# Nanobody designs against a bacterial tetratricopeptide repeat protein

The target is a tetratricopeptide repeat protein from Bacteria.

Target sequence: MAEQKKTRRQTLEELVAKKPDDAFSRYGLAMECMNSGDPSAADQHFRALLERNADYVPAYLMYGQLLARESRTSEAKRILSSGMAAAAKKGDQHARSEMETLLNELS

Starting nanobody, numbered sequentially along the chain: QLQLVESGGGLVQAGGSMRLSCAASGFTQIPEKGWHRQAPGKQRELVAKIFLGYPMYDDSVKGRFTISRDNTKNTVYLQMNSLKVEDTAVYYCAAVIIGPSGWVTYWGQGTQVTVSS

Modelled complex:
């Protein structure tokens, strides 16, 4: 059925099934879900991503943006605060500043 | 600076072969790389791509063209065999990353491929 031509989402779903701990594949799947209008699936995959890869800094900003777009502002603030801590731990001041900007906009 | 540089184009007789290369610089990770082409007076169209290791080809080139990559050099290749006059076009390398609003494509300047009968 899908063997002749796979969507990006289908390919990412297969890769995540093969390697559930791979941060990049799951990030791609979460972003594909978010950008294709499936925020419930995006939420699930962002949560799974950060549960297994708490140091994957890019996901915090994007998940914060998803939560904010879904009017889940308190959750967005908590995720962005956690992301700023993760970015600081990795010495990533650019990512920390981006998340701080969004956090301030939600306040 | 993000840059894509194509090479390997030129003139070839029908039935011949040619290999295109595209070197990417300034990119950290590129989930999708590929080749598009634009014939005179036509729109740019997909030829072949690799998404996270999975190749896909336009039907017009299946069995004749092969896309491959060398991640250590951040380079993608297009091996073109059994070339036809209809393959004449400017070939563009593409690098596609996922952005906040969807997939974002970066393009090279293109390399001319001319197939003579």
């Amino acid at each position: 059925m899908a063997e002749q031509k796979k969507t990006r989402r289908q390919t990412l779903e297969e890769l995540v099934a093969k390697k559930p701990d791979d941060a990049f594949s799951r990030y791609g799947l979460a972003m594909e879900c978010m950008n294709s209008g499936d925020p419930s699936a995006a939420d699930q995959h962002f949560r799974a991503l950060l549960e297994r890869n708490a140091d994957y800094v890019p996901a915090y900003l994007m998940y914060g943006q998803l939560l904010a777009r879904e009017s889940r502002t308190s959750e967005a603030k908590r995720i962005l605060s956690s992301g700023m801590a993760a970015a600081a731990k990795k010495g990533d001041q650019h990512a920390r500043s981006e998340m701080e900007t969004l956090l301030n906009e939600l306040s | 600076q993000l840059q894509l540089v194509e090479s390997g184009g030129g003139l070839v007789q029908a039935g011949g072969s040619m290999r295109l290369s595209c070197a990417a610089s300034g990119f950290t990770q590129i989930p999708e790389k590929g080749w598009h082409r634009q014939a005179p007076g036509k729109q740019r169209e997909l030829v072949a791509k690799i998404f996270l290791g999975y190749p896909m080809y336009d039907d017009s080139v299946k069995g004749r063209f092969t896309i491959s990559r060398d991640n250590t050099k951040n380079t993608v290749y297009l091996q073109m065999n059994s070339l036809k006059v209809e393959d004449t076009a400017v070939y563009y390398c593409a690098a596609v990353i996922i952005g906040p609003s969807g997939w974002v494509t970066y393009w090279g300047q293109g390399t001319q491929v001319t197939v003579s009968s």

All structures and binding effects described here are computed predictions, not experimental measurements.

## Design 1: S101L

The starting nanobody is the first template, and its S101, in CDR3, only grazes target N35. With leucine there, the design ranks worse. No reliable pose emerges, so the contacts cannot explain the loss, and serine stays.

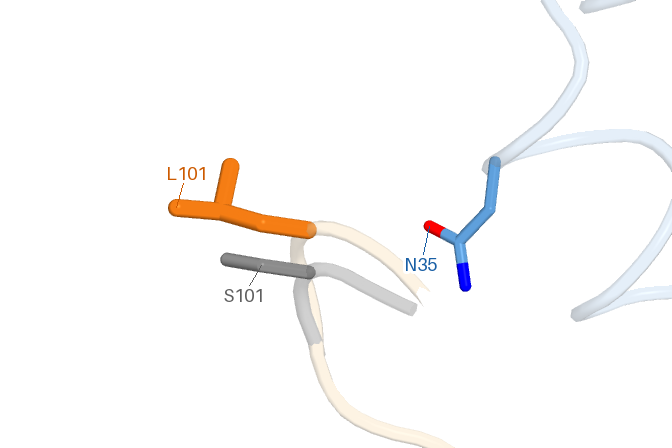
S101L beside target N35, with the old side chain in gray, the new one in orange and the target in blue. Throughout, dashed lines are the polar contacts of just the one model drawn; only those that persist from model to model count as bonds in the text.

## Design 2: Q29T

Threonine replaces Q29, a CDR1 residue that rests against target F24. By the model, this design is less likely to bind than the template. Its position on the target is uncertain, though a shorter, branched side chain may struggle to reach the F24 ring.

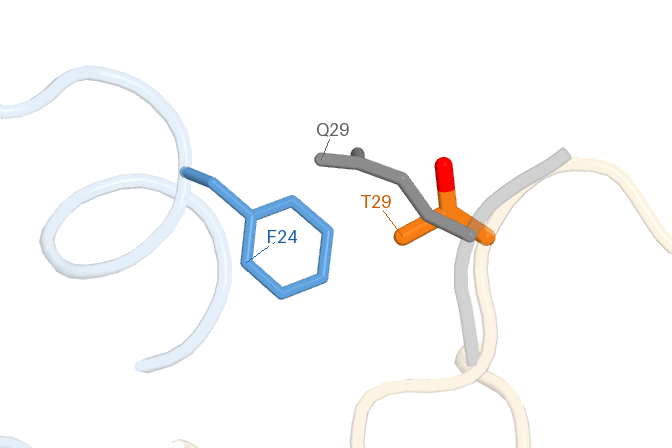
Q29T shown with target F24.

## Design 3: L52F

In CDR2, L52 lies against target L12 and L15, and this mutation makes it aromatic. The design ranks far better and becomes the template.

F52 keeps target L12, gives up L15 and reaches F24, S25 and G28. The larger, flat ring probably fills the space between the target's helices more completely. Elsewhere, binder I98 picks up target E32, binder Y54 leaves target T11, and binder K49 no longer sits near the like charge of target R8.

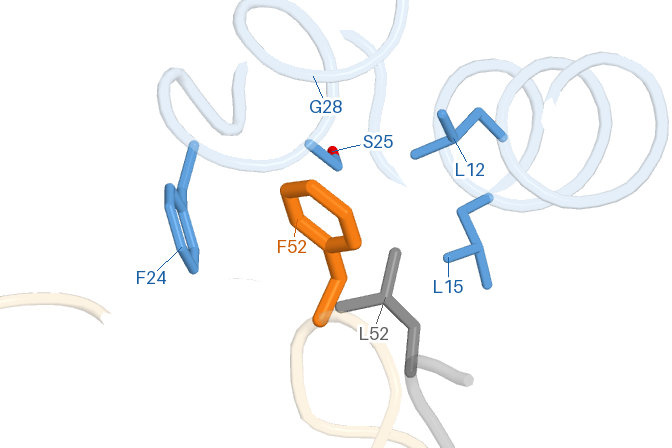
L52F among target L12, L15, F24, S25 and G28.

## Design 4: K33M/M56D

Two mutations come together: K33 in CDR1 has no consistent target contact, while M56 in CDR2 just brushes target T11. The pair gives a predicted gain, and both are carried forward.

M33 also lacks a steady partner, but D56 lies against target K5 and forms a salt bridge with it. Binder F52 trades target G28 for L15, and binder Y54 regains target T11. The new charge pair is a plausible cause, although neither mutation is tested alone and so neither can take the credit.

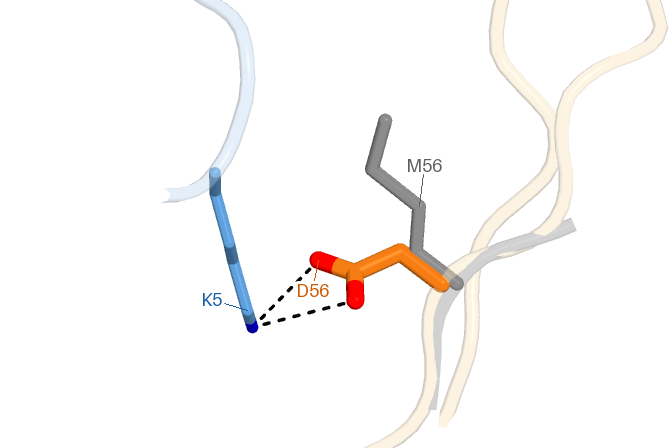
M56D with target K5, the old binder overlaid on the new pose.

## Design 5: E32R

Binder E32, in CDR1, forms a salt bridge with target R8, and arginine reverses its charge. This is predicted to be highly damaging. The model finds no dependable pose, plausibly because an attractive pair has become two neighboring positive charges.

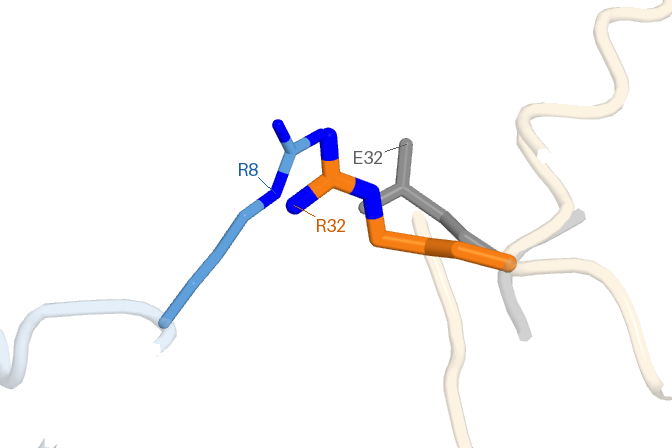
E32R with target R8, the variant overlaid on the template's pose.

## Design 6: Q29L

In the current template, Q29 both touches target F24 and hydrogen bonds to target Y56. Changing it to leucine brings a large predicted loss. L29 still meets F24, and binder Y54 gains target L15, but a hydrocarbon side chain cannot make the bond to Y56. That polar contact appears to matter more than added hydrophobicity.

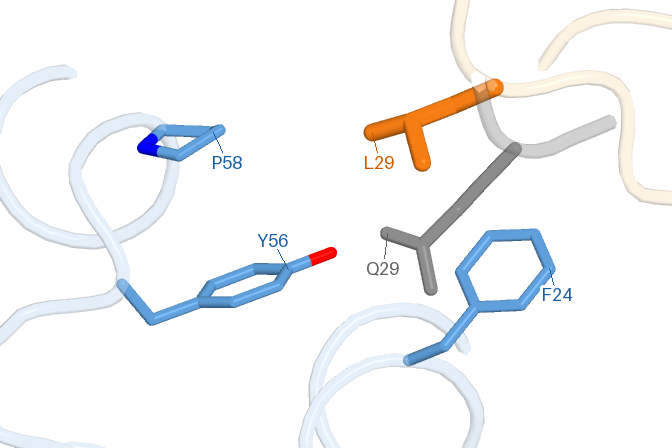
Q29L near target F24, Y56 and P58.

## Design 7: E32D

Aspartate keeps the charge of binder E32, the partner of target R8, on a side chain one carbon shorter. The design ranks far worse and cannot be placed on the target with confidence. Together with E32R, this suggests that the salt bridge needs both a negative charge and the reach of glutamate.

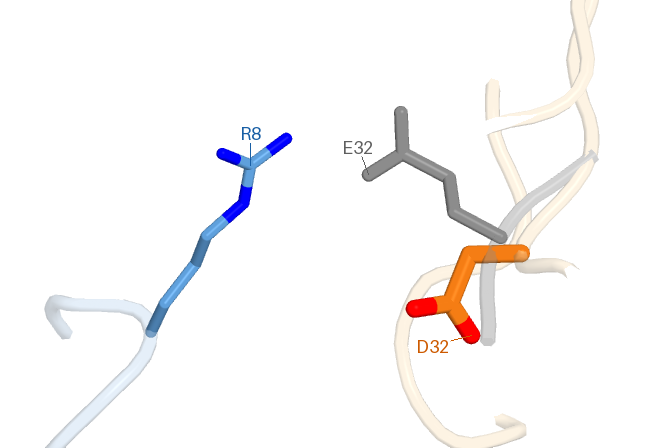
E32D superimposed on the template's pose, with target R8.

## Design 8: P31A

P31 in CDR1 sits against target F24 and is replaced by alanine. The mutation is predicted to be advantageous and joins the template.

A31 itself hardly meets F24, but binder I98 now contacts that ring, and binder W103 gains target L12. A backbone hydrogen bond from binder G99 to target N35 is lost. The benefit may be indirect, with removal of the rigid proline ring letting CDR3 settle against the hydrophobic surface.

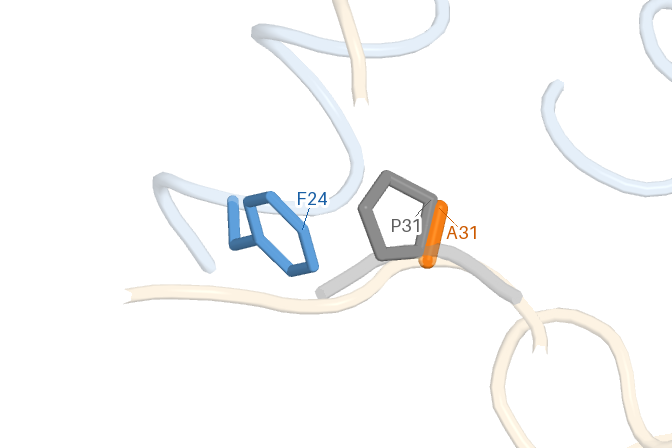
P31A next to target F24.

## Design 9: Q29Y

Tyrosine takes the place of binder Q29, which contacts target F24 and hydrogen bonds to target Y56. The model makes this design much less likely to bind. Y29 retains only the F24 contact. Its hydroxyl can form hydrogen bonds, but the long, rigid ring probably holds it in an unsuitable place for Y56.

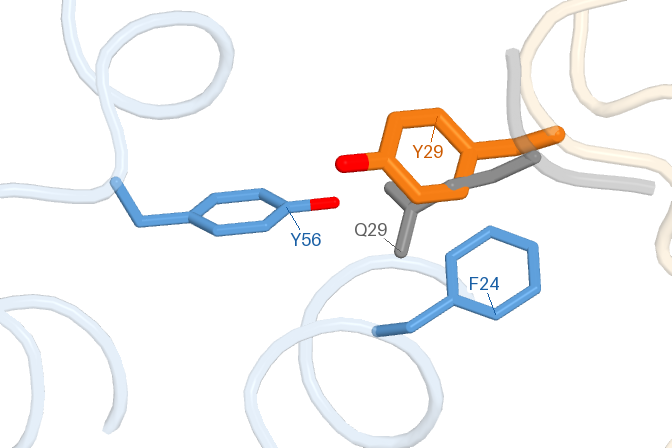
Q29Y with target F24 and Y56.

## Design 10: G99L

G99 in CDR3 lightly touches target M31 and N35, and leucine adds a bulky side chain there. The result is a large predicted loss.

L99 only skims target M31. Binder W103 gains target G28, but binder E32 loses its salt bridge to target R8 and binder Y54 loses target T11. Glycine may allow a loop shape or close approach on which these other contacts depend.

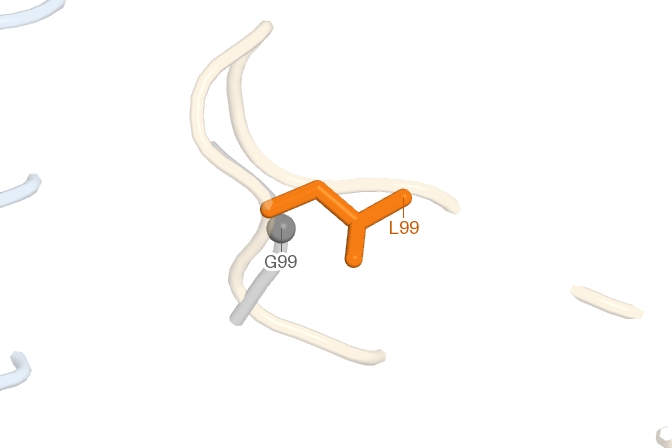
G99L, with no target residue near enough to be drawn.

## Design 11: Q29E

This mutation turns the amide of binder Q29, beside target F24 and Y56, into a carboxylate of similar shape. It is predicted to be tolerated, ranking about level with the template, which keeps glutamine. E29 preserves both the F24 contact and the hydrogen bond to Y56. A well-placed hydrogen bond acceptor seems to count for more here than charge.

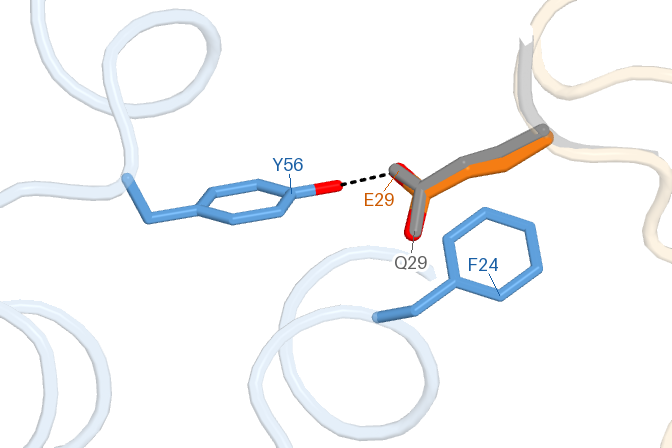
Q29E alongside target F24 and Y56.

## Design 12: I98F

I98 in CDR3 nestles among target F24, Y27, G28 and M31. With phenylalanine in its place, the design ranks far worse. F98 touches the same residues, but binder P100 loses target M62. The site may already be filled by isoleucine, so that extra bulk displaces the neighboring part of the loop.

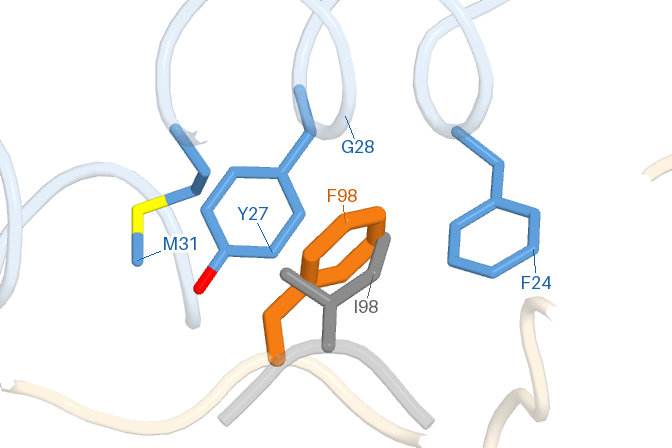
I98F among target F24, Y27, G28 and M31.

## Design 13: F52I

Binder F52, which spans target L12, L15, F24 and S25, becomes isoleucine. Binding is far less likely, by the model. I52 holds only L15, and a new contact between binder A31 and target F24 does not compensate. Like the original leucine, isoleucine appears too small to bridge the helices.

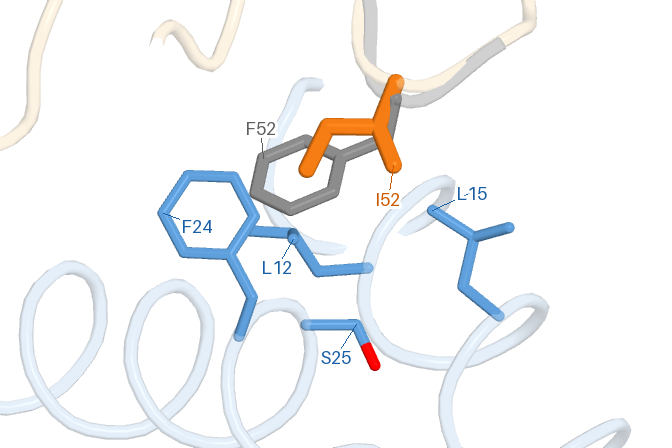
F52I with target L12, L15, F24 and S25.

## Design 14: Y57W

Y57 in CDR2 has a backbone hydrogen bond with target K5 and is changed to tryptophan. The ranking is essentially unchanged, and the template keeps tyrosine. W57 makes only glancing contact with K5, which suggests that neither the hydrogen bond nor the type of ring contributes much.

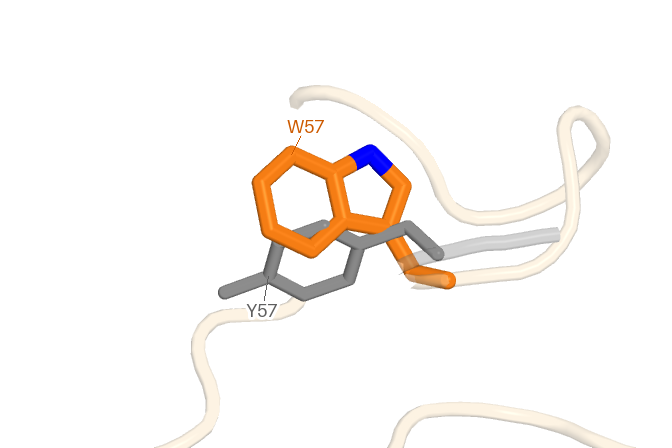
Y57W, with no target residue close enough to appear.

## Design 15: G102S

Serine replaces G102, a CDR3 residue in marginal contact with target N35. There is no clear predicted gain or loss, so the mutation is not carried forward. S102 meets N35 just as lightly, and the site seems to have room for a small side chain without rewarding it.

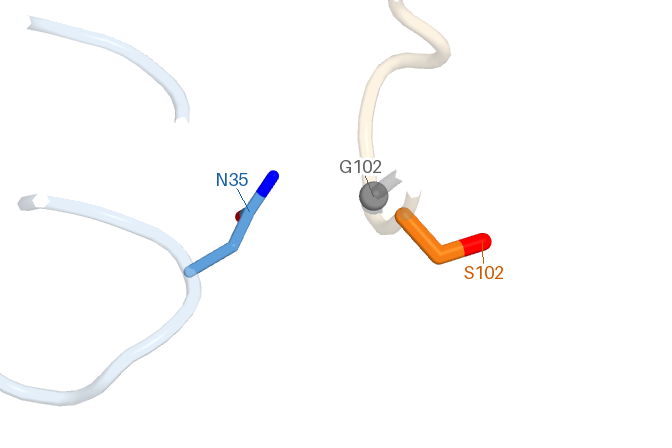
G102S near target N35.

## Design 16: Y54V

Y54 in CDR2 leans on target T11 and L15, and valine removes its ring and hydroxyl. The design ranks about the same, leaving the template as it is. V54 keeps both contacts, so a small hydrophobic side chain apparently serves as well as tyrosine.

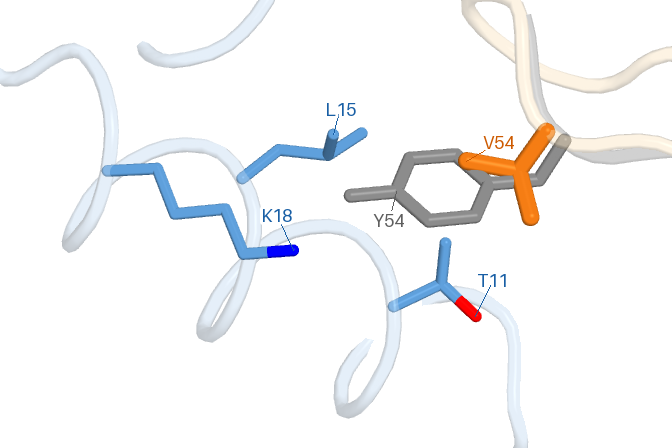
Y54V with target T11, L15 and K18.

## Design 17: Q29F

Phenylalanine is placed at binder position 29, where glutamine engages target F24 and Y56. The predicted effect is severely damaging. F29 touches target F24 and P58, but the hydrogen bond to Y56 disappears, as does the salt bridge from binder E32 to target R8. The ring may shift CDR1, trading polar contacts for less useful packing.

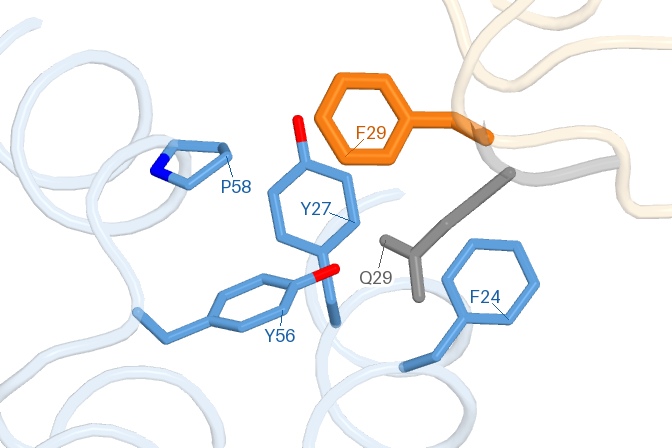
Q29F among target F24, Y27, Y56 and P58.

## Design 18: Y54Q

Binder Y54, in contact with target T11 and L15, becomes a flexible, polar glutamine. By the model, this design is about as likely to bind as the template, and tyrosine stays. Q54 keeps L15 and lets go of T11, implying that the T11 contact from this position is dispensable.

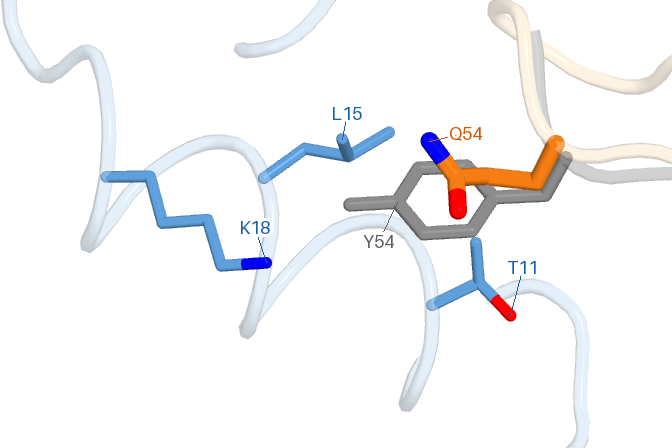
Y54Q beside target T11, L15 and K18.

## Design 19: I30R

I30 in CDR1 makes only faint contact with target F24, and arginine introduces a long, charged side chain. The design ranks far worse. With no trustworthy pose, the contacts offer no explanation, though isoleucine might help shape the loop that carries binder Q29 and E32.

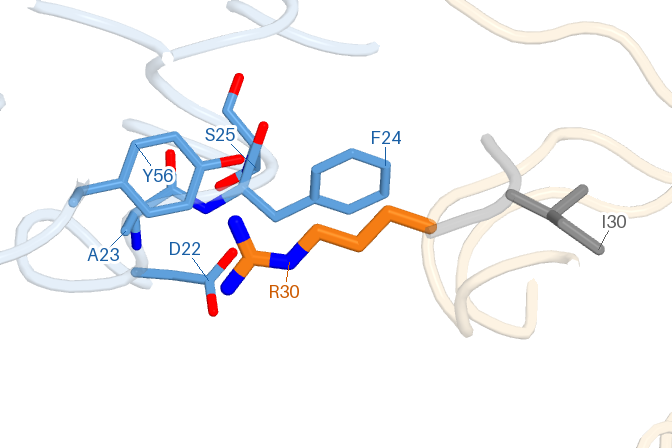
I30R overlaid on the template's pose, with target D22, A23, F24, S25 and Y56.

## The best design

Design 8 is the best overall and carries P31A/K33M/L52F/M56D. It ranks far better than the starting nanobody, and its interface is predicted with confidence.

Final sequence: QLQLVESGGGLVQAGGSMRLSCAASGFTQIAEMGWHRQAPGKQRELVAKIFFGYPDYDDSVKGRFTISRDNTKNTVYLQMNSLKVEDTAVYYCAAVIIGPSGWVTYWGQGTQVTVSS

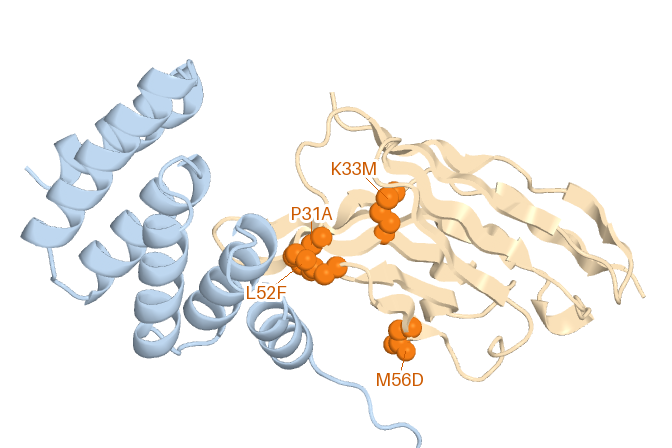
The final complex, with the target in pale blue, the binder in pale orange and side chains that differ from the start as orange spheres.

## What this target wants from a binder

The predictions favor closely fitted hydrophobic side chains on the helical surface around target L12, L15, F24 and M31. Binder position 52 does best with phenylalanine, which reaches across the helices, whereas position 98 prefers isoleucine to a ring. Binder F51 covers target R8, T11 and L12, binder P100 meets target M62, and binder W103 lies against target R8 and L12 while hydrogen bonding to target E32. These three positions are never mutated, so their preferences remain open.

Around that surface, the predictions favor precisely placed polar groups. Binder position 29 suits glutamine or glutamate, which touch target F24 and bond to Y56, and binder position 32 suits glutamate opposite target R8. Aspartate at binder position 56 pairs with target K5, although its predicted benefit is seen only together with K33M. Alanine is preferred to proline at binder position 31, while positions 54, 57 and 102 accept the substitutions tried. Binder K49 lies near target R8 in the final model, a pairing of like charges whose cost is untested.

The changes to avoid in the binder, by the model, are threonine, leucine or aromatic residues at 29, arginine at 30, a shorter acid or reversed charge at 32, leucine or isoleucine at 52, and added bulk at 98, 99 or 101.